Student: The target is a flagellar protein from Bacilli, possibly a single domain of it.

Target sequence: MNQLQTVFDITVEMKQILDKDISSNEREATIEQLNNLLLQREPFLEQLTPPFSEQEDLLGKKLVLLNQEVQHLMDQLFSTLKTEIKQMNRQKKSNKNYTNPYHNVHVMDGMYLDKKK

Starting nanobody: QVQLVESGGGSVQAGGSLRLSCVASGDTRIIYIVGWFRQAPGKEREGVAALYLFLGVKYYADSVKGRFTVSLDNAKNTVYLQMNSLKPEDTALYYCAASVNFGGDVLDRGDYDYWGQGTQVTVSA

Predicted structure:
């Protein structure tokens, strides 16, 4: 229960961040904050060990719904940032490509950032 | 309500690689877990790998860990099993299966609700 609850609580925190009005000059910092939360969440996801209790099954189903909503909001935020960078000659201001870690999780094997086996 | 179709099986020499595909159709939103199972002649069907679709967490049987990788292409509703460094003992009929429950033993065939027809993998010495 405690690993699953921790994953859920971190995901709630991400949702709360994404629910705010994020201005164009806050987008990069917000994405960095969200990426840090994903890194914090990853080890608890990796430690999830079925079978789960009935209580954990219920929480897991709630987590799946919440995670899908967060993925959608993250995809929107990253898409907006990529467009903004292209328009502003972003190669000279930032050589880093911002990658939505949830885009790779949405593919579901993706990247818990080169997650171990 | 869910149909699963495997493909990608075949014959390969030891040390080779194959990638199996499992295409899901129907009401796939109710699926939490996809598992890969195999059954060699005269043996029980055994769990090989499993993937929690929405969370991306993966599980592997000890016999395949480090050699097999399960993955999802969500746009195609397709789960893959990449099999590397194949051995003759990997010869089996491979099945994909889907569970509508979050909390099962992910390598126990009894916790899966929908099954594909299977695809044959043969590994020669």
């Amino acid at each position: 229960m405690n690993q699953l609850q921790t994953v859920f609580d971190i995901t709630v925190e991400m949702k709360q961040i994404l629910d705010k009005d994020i201005s164009s000059n806050e987008r990069e910092a917000t994405i960095e904050q969200l990426n840090n939360l994903l890194l914090q969440r990853e080890p608890f996801l990796e430690q999830l060990t079925p079978p789960f209790s009935e209580q954990e099954d219920l929480l897991g189903k709630k987590l799946v719904l919440l995670n899908q909503e967060v993925q959608h909001l993250m995809d929107q935020l990253f898409s907006t940032l990529k467009t903004e960078i292209k328009q502003m000659n972003r190669q000279k201001k930032s050589n880093k490509n911002y990658t939505n870690p949830y885009h790779n999780v949405h593919v579901m094997d993706g990247m818990y950032l080169d997650k171990k086996k | 309500q869910v149909q699963l179709v495997e493909s990608g099986g075949g014959s390969v020499q030891a040390g080779g690689s194959l990638r199996l595909s499992c295409v899901a159709s129907g009401d796939t939103r109710i699926i939490y877990i996809v598992g890969w199972f195999r059954q060699a002649p005269g043996k029980e069907r055994e769990g090989v790998a499993a993937l929690y679709l929405f969370l991306g967490v993966k599980y592997y049987a000890d016999s395949v860990k480090g050699r097999f990788t399960v993955s999802l292409d969500n746009a195609k509703n397709t789960v893959y099993l990449q099999m590397n460094s194949l051995k003759p003992e990997d010869t089996a009929l491979y099945y994909c299966a889907a569970s509508v429950n979050f909390g099962g033993d992910v390598l126990d065939r009894g916790d899966y609700d929908y099954w594909g027809q299977g695809t044959q993998v043969t590994v020669s010495a």

Tutor: All structures and binding outcomes here are computed, not measured.

Student: Numbering each chain sequentially, what does Leu51Phe do in the nanobody's CDR2?

Tutor: It scores below the starting design, which we keep. Leu51 has no lasting target contact, and with phenylalanine no reliable pose emerges. The larger ring may disturb the loop's own packing.

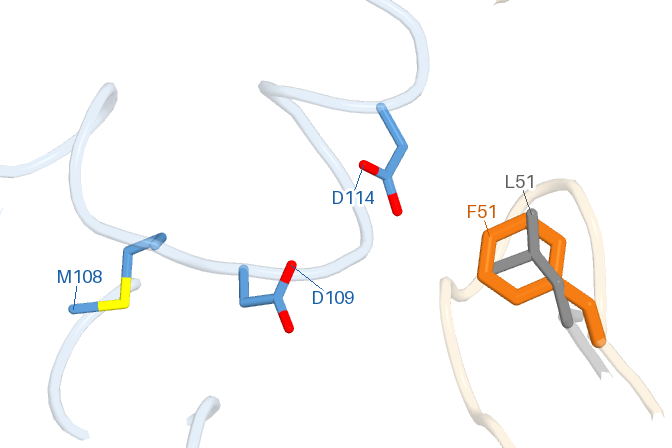
Leu51Phe near target Met108, Asp109 and Asp114, with the old side chain gray, the new one orange and target residues blue. Each close-up shows one of several predicted models, with close polar atoms joined by dashes; the description keeps to bonds found in a majority of the models.

Student: What about Val57Leu, also in CDR2?

Tutor: That scores above the start and becomes the best design so far. Valine rests against target Leu45, while leucine also reaches Leu48, probably covering more of this hydrophobic patch.

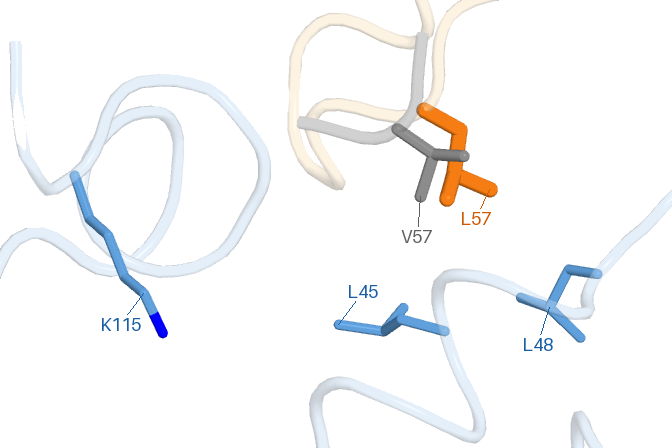
Val57Leu with target Leu45, Leu48 and Lys115.

Student: And Gly104Ala, in CDR3?

Tutor: It scores far above the best design so far and is carried forward. Alanine only grazes target Pro50 and Pro51, which glycine grazes along with Phe52. But the pose shifts: binder Gly103 gains a backbone-to-backbone hydrogen bond with target Phe52, and binder Asp105 settles against Pro51, while binder Tyr52 stops packing against Phe52. Alanine restricts backbone motion, so it may favor a loop shape that fits better.

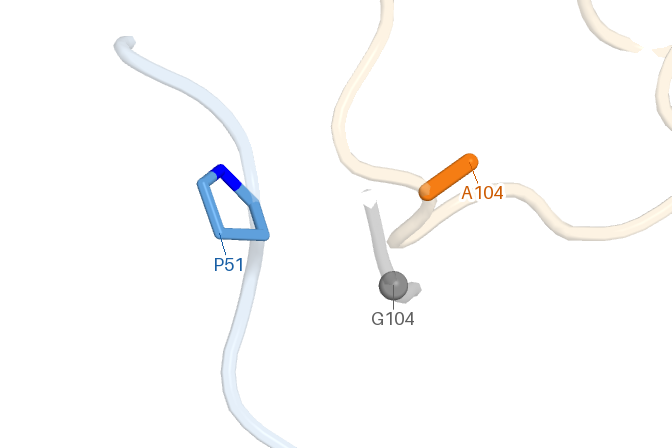
Gly104Ala beside target Pro51.

Student: How does Asn101Asp fare in that loop?

Tutor: It scores level with the best design so far and is not kept. The pose moves, but either residue only brushes target Asp57, perhaps too lightly for the added negative charge to matter.

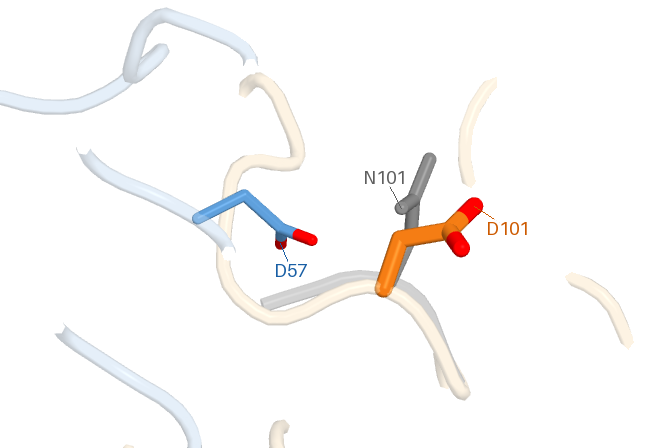
Asn101Asp beside target Asp57.

Student: What happens with Phe54Asn + Leu57Val in CDR2?

Tutor: The pair scores above the best design so far, so both mutations stay. Phe54 lies against target Val64 and Gln68, with its backbone hydrogen-bonded to Asn67. Asn54 keeps Val64, gives up Gln68 and bonds to Asn67 through its side chain. Val57 retains target Leu45 but loses Leu48.

As the pose adjusts, binder Leu55 gains Leu45, and binder Phe102 gains Leu4 while losing Lys61. Pairing two amides is plausibly helpful, but neither mutation can take the credit alone.

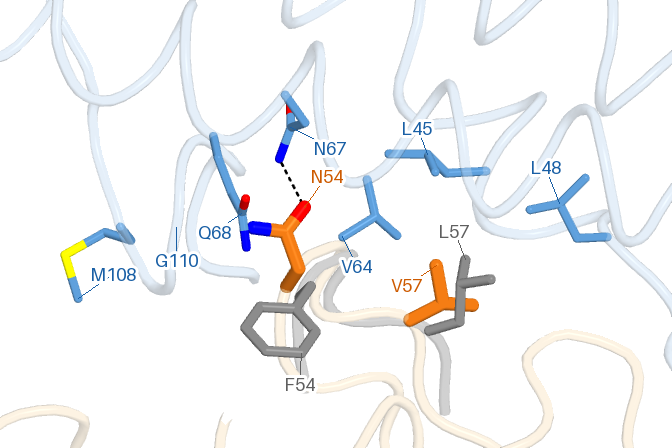
Phe54Asn + Leu57Val with target Leu45, Leu48, Val64, Asn67 and Gln68.

Student: And Asn54His + Val106Leu, spanning CDR2 and CDR3?

Tutor: This design scores far below the best so far and is dropped. In a shifted pose, His54 still meets target Val64 but bonds to Asn67 through its backbone instead. Leu106 sits on target Pro50, as valine does. The lost side-chain bond or the extra bulk at either position could be responsible.

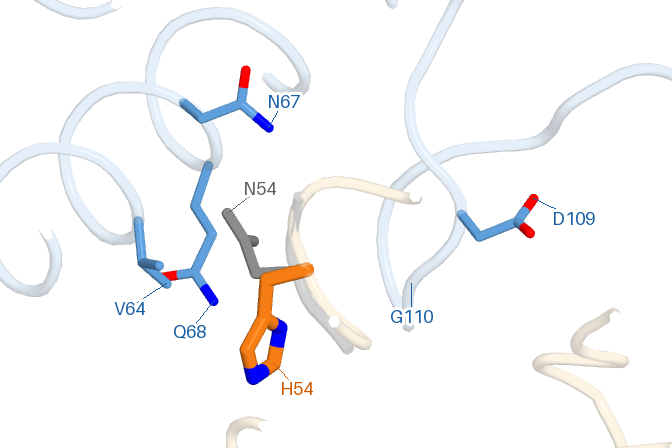
Asn54His with target Val64, Asn67 and Gln68.

Student: What does Asp105Asn do in CDR3?

Tutor: It scores about the same as the best design so far, so aspartate stays. Both residues lean on target Pro51, suggesting that this contact depends on shape more than charge.

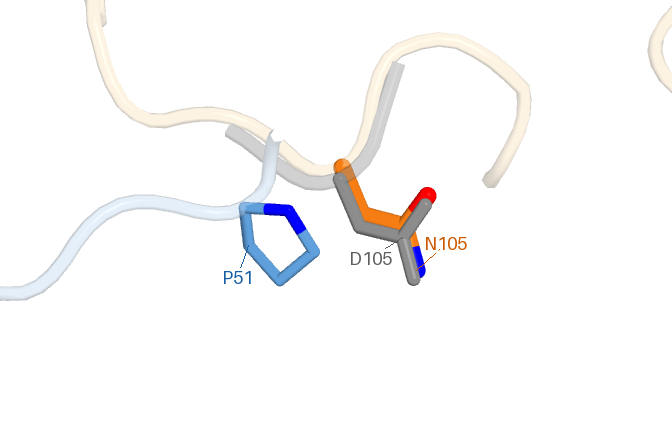
Asp105Asn beside target Pro51.

Student: How about Arg29Ser + Arg109Pro, in CDR1 and CDR3?

Tutor: They score on a par with the best design so far and are not adopted. Neither position holds a target contact before or after, which may explain the tolerance. Binder Asn54 adds a backbone hydrogen bond to target Asn67, without evident benefit.

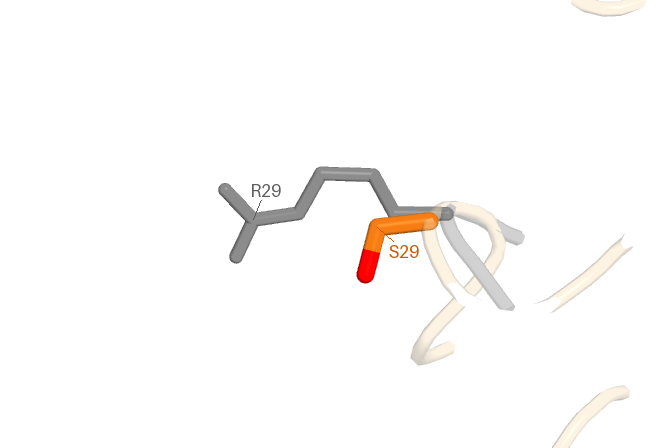
Arg29Ser, with no target residue close enough to draw.

Student: What comes of Tyr52Gln in CDR2?

Tutor: It scores below the best design so far, and tyrosine stays. Tyr52 lightly touches target Pro50 and Phe52, whereas glutamine grazes Val64 in a shifted pose. The ring may help position the binder despite its slight contacts.

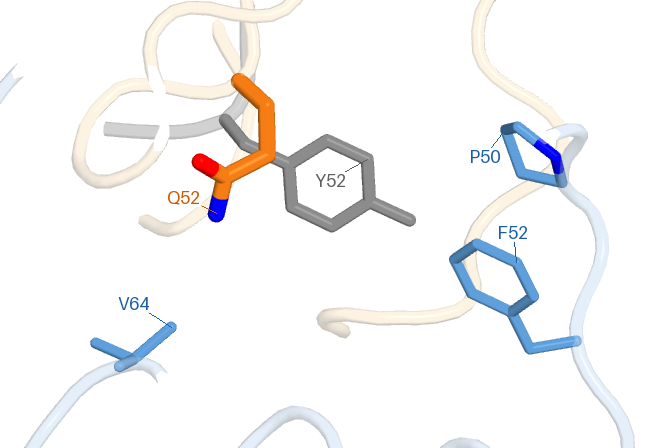
Tyr52Gln with target Pro50, Phe52 and Val64.

Student: And Tyr32Gly + Leu55Ile, in CDR1 and CDR2?

Tutor: Together they score far below the best design so far and are discarded. Tyr32 normally covers target Lys61 and Val64, and Leu55 nestles among Leu45, Leu63 and Asn67. The variant has no dependable pose. Glycine removes a whole ring and isoleucine branches nearer the backbone, so either could spoil the fit.

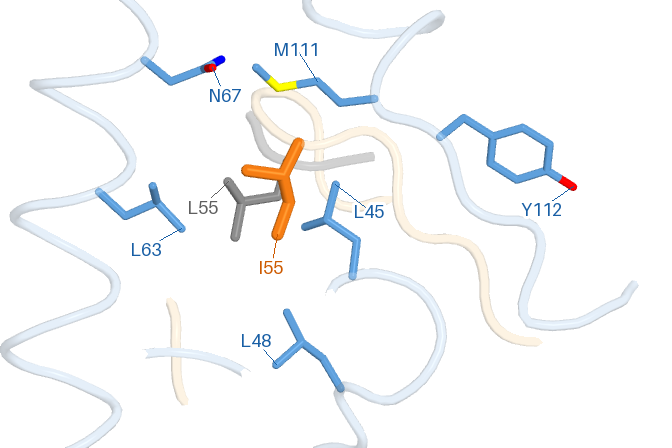
Leu55Ile with target Leu45, Leu48, Leu63 and Asn67.

Student: What is the outcome of Gly103Pro in CDR3?

Tutor: It scores far below the best design so far, so glycine remains. The backbone of Gly103 hydrogen-bonds to target Asp57 and to the backbone of Phe52. With proline, the binder cannot be placed confidently. Proline lacks a backbone NH and constrains the chain, which probably disrupts that bonding.

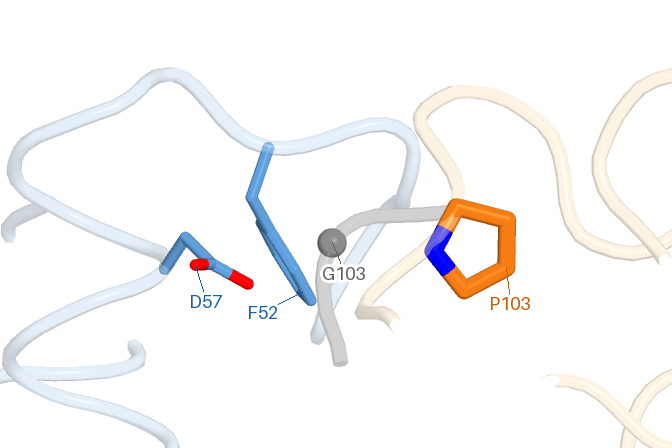
Gly103Pro, laid onto the earlier design's pose, with target Phe52 and Asp57.

Student: How does Tyr52Trp do?

Tutor: It scores far below the best design so far and is set aside. Tryptophan presses against target Leu48 and Phe52, where tyrosine only skims Pro50 and Phe52. The pose also shifts, so the bigger ring may make its contacts at the expense of the overall fit.

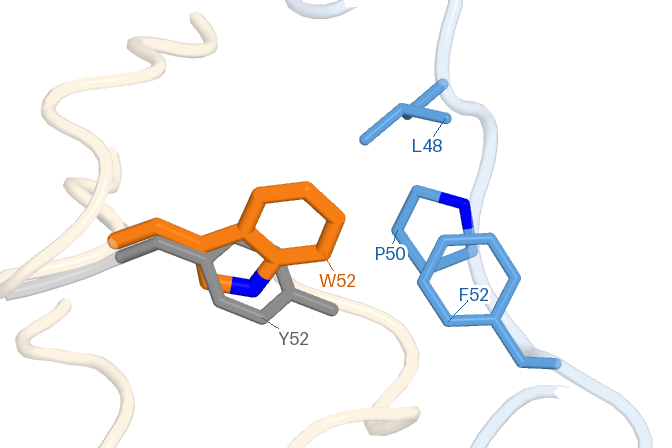
Tyr52Trp with target Leu48, Pro50 and Phe52.

Student: And Phe102Asp, in CDR3?

Tutor: That scores far below the best design so far, and we keep phenylalanine. Its ring fits among target Leu4, Phe52, Asp57, Gly60 and Val64, while aspartate yields no trustworthy pose. It likely fails to fill this largely nonpolar pocket and brings a negative charge close to Asp57.

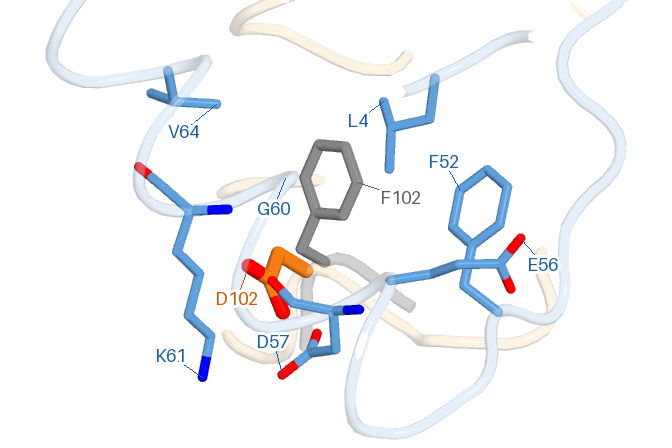
Phe102Asp, laid onto the earlier design's pose, with target Leu4, Phe52, Asp57, Gly60 and Val64.

Student: What about Asn54Leu?

Tutor: Leucine scores below the best design so far and is not retained. It keeps target Val64 and adds Gln68, but only its backbone can bond to Asn67. Binder Leu55 also trades target Leu45 for Val64. This single mutation suggests that a small polar side chain suits position 54 better than added hydrophobic contact.

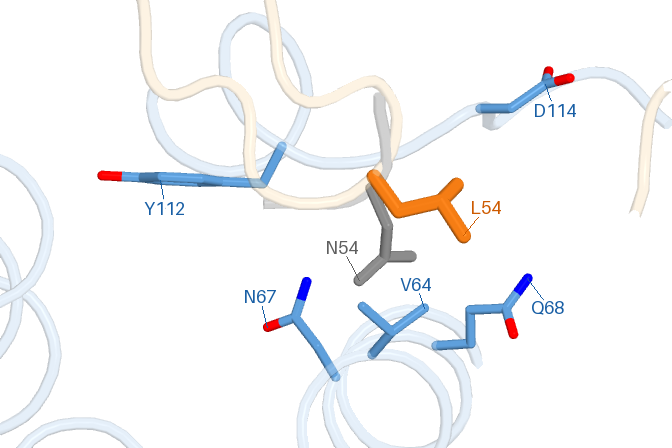
Asn54Leu with target Val64, Asn67 and Gln68.

Student: Where does Tyr52Gly land?

Tutor: It scores far below the best design so far, which stands. The light contacts with target Pro50 and Phe52 vanish, the pose moves, and binder Tyr59 loses its hydrogen bond to the backbone of target Leu48. Tyr52 may therefore brace the surrounding interface.

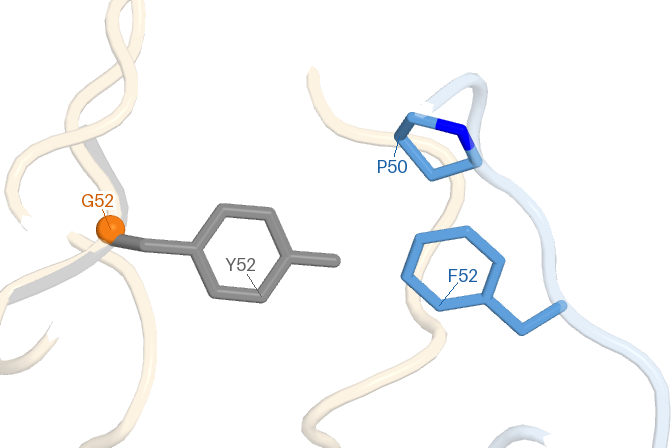
Tyr52Gly with target Pro50 and Phe52.

Student: And Asn101Ser?

Tutor: It scores roughly even with the best design so far, so asparagine stays. Serine likewise only grazes target Asp57, although binder Asn54 gains packing against target Asn67. Position 101 seems to accept several small polar residues.

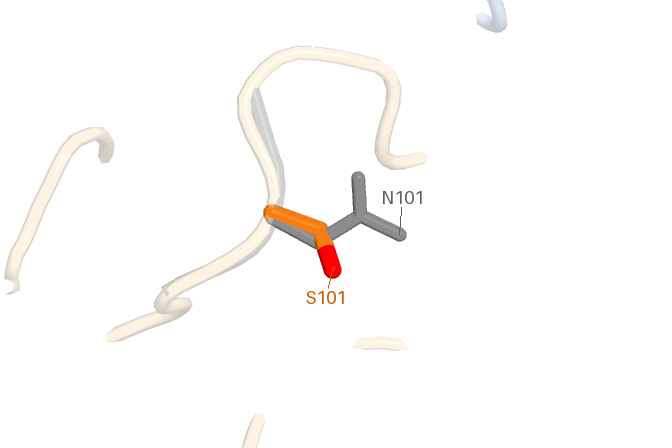
Asn101Ser, with the old binder laid onto the new pose and no target residue close enough to draw.

Student: What does Phe102Ile + Gly103Leu do?

Tutor: The combination scores far below the best design so far and is not kept. The binder takes a different pose, abandoning the Phe102 pocket and the Gly103 bonds to target Phe52 and Asp57. Ile102 now meets target Ile31 and Glu32, while Leu103 lies against Glu28 and Met88, its backbone bonded to Asn89. Losing the ring, crowding the glycine position, or both may dislodge the loop.

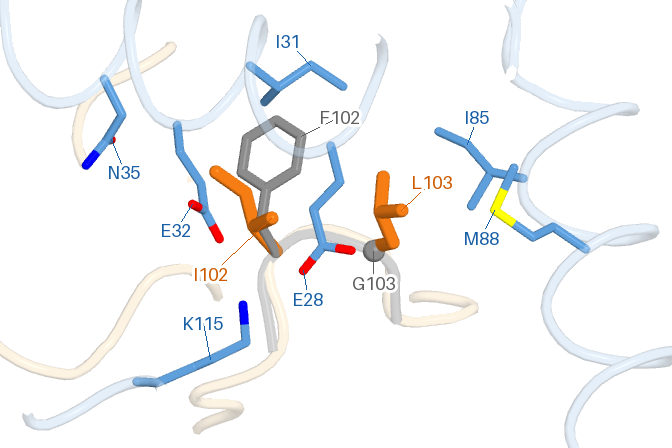
Phe102Ile + Gly103Leu, with the old binder laid onto the new pose, near target Glu28, Ile31, Glu32 and Met88.

Student: How does Tyr52Ile compare?

Tutor: It scores below the best design so far, leaving tyrosine in place. Isoleucine makes no persistent target contact, and the pose shifts. Binder Asn54 gains target Gln68 and a backbone bond to Asn67, and binder Leu55 gains Val64, yet these do not compensate. Hydrophobicity alone apparently cannot replace tyrosine's shape.

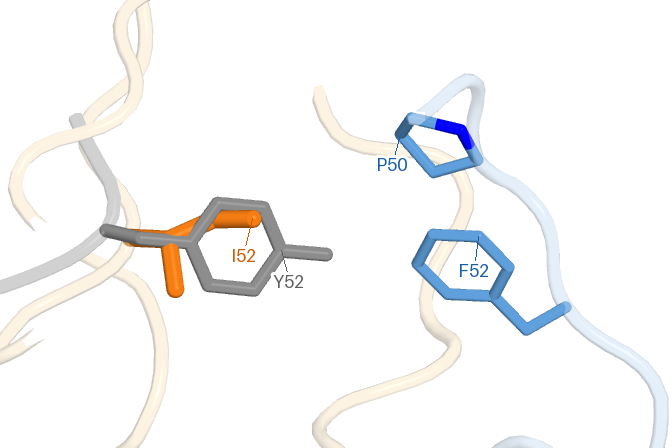
Tyr52Ile with target Pro50 and Phe52.

Student: Which design is best overall?

Tutor: The one carrying Phe54Asn + Gly104Ala, with position 57 back at its original valine. It scores far above the start and has a confidently predicted interface.

Final sequence: QVQLVESGGGSVQAGGSLRLSCVASGDTRIIYIVGWFRQAPGKEREGVAALYLNLGVKYYADSVKGRFTVSLDNAKNTVYLQMNSLKPEDTALYYCAASVNFGADVLDRGDYDYWGQGTQVTVSA

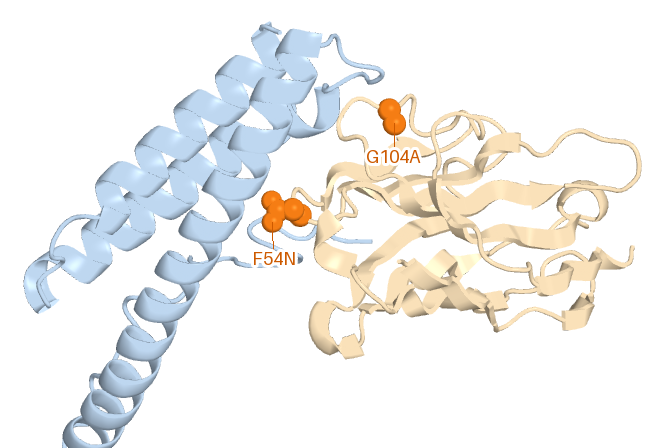
The final complex, with the target pale blue, the binder pale orange and side chains that differ from the start as orange spheres.

Student: So what does this target want from a binder?

Tutor: In CDR3, the predictions favor aromatic Phe102 in the pocket around target Leu4, Phe52 and Val64, Gly103 for backbone bonds to Phe52 and Asp57, and alanine at 104, probably for loop shape. Binder Asp105 and Val106 rest on target Pro51 and Pro50, with asparagine equally acceptable at 105.

In CDR2, they favor a small amide at 54 facing target Asn67, aliphatic residues at 55 and 57 against Leu45, and tyrosine at 52, where every replacement tried scores lower. The best design also keeps binder Tyr59 bonded to the backbone of target Leu48, and CDR1's Tyr32 over Lys61 and Val64.

The predictions argue against aspartate at binder position 102, proline at 103, phenylalanine at 51 and leucine at 54. They also caution against adding bulk just to gain contacts, since a residue that touches more of this target can still lower the predicted binding.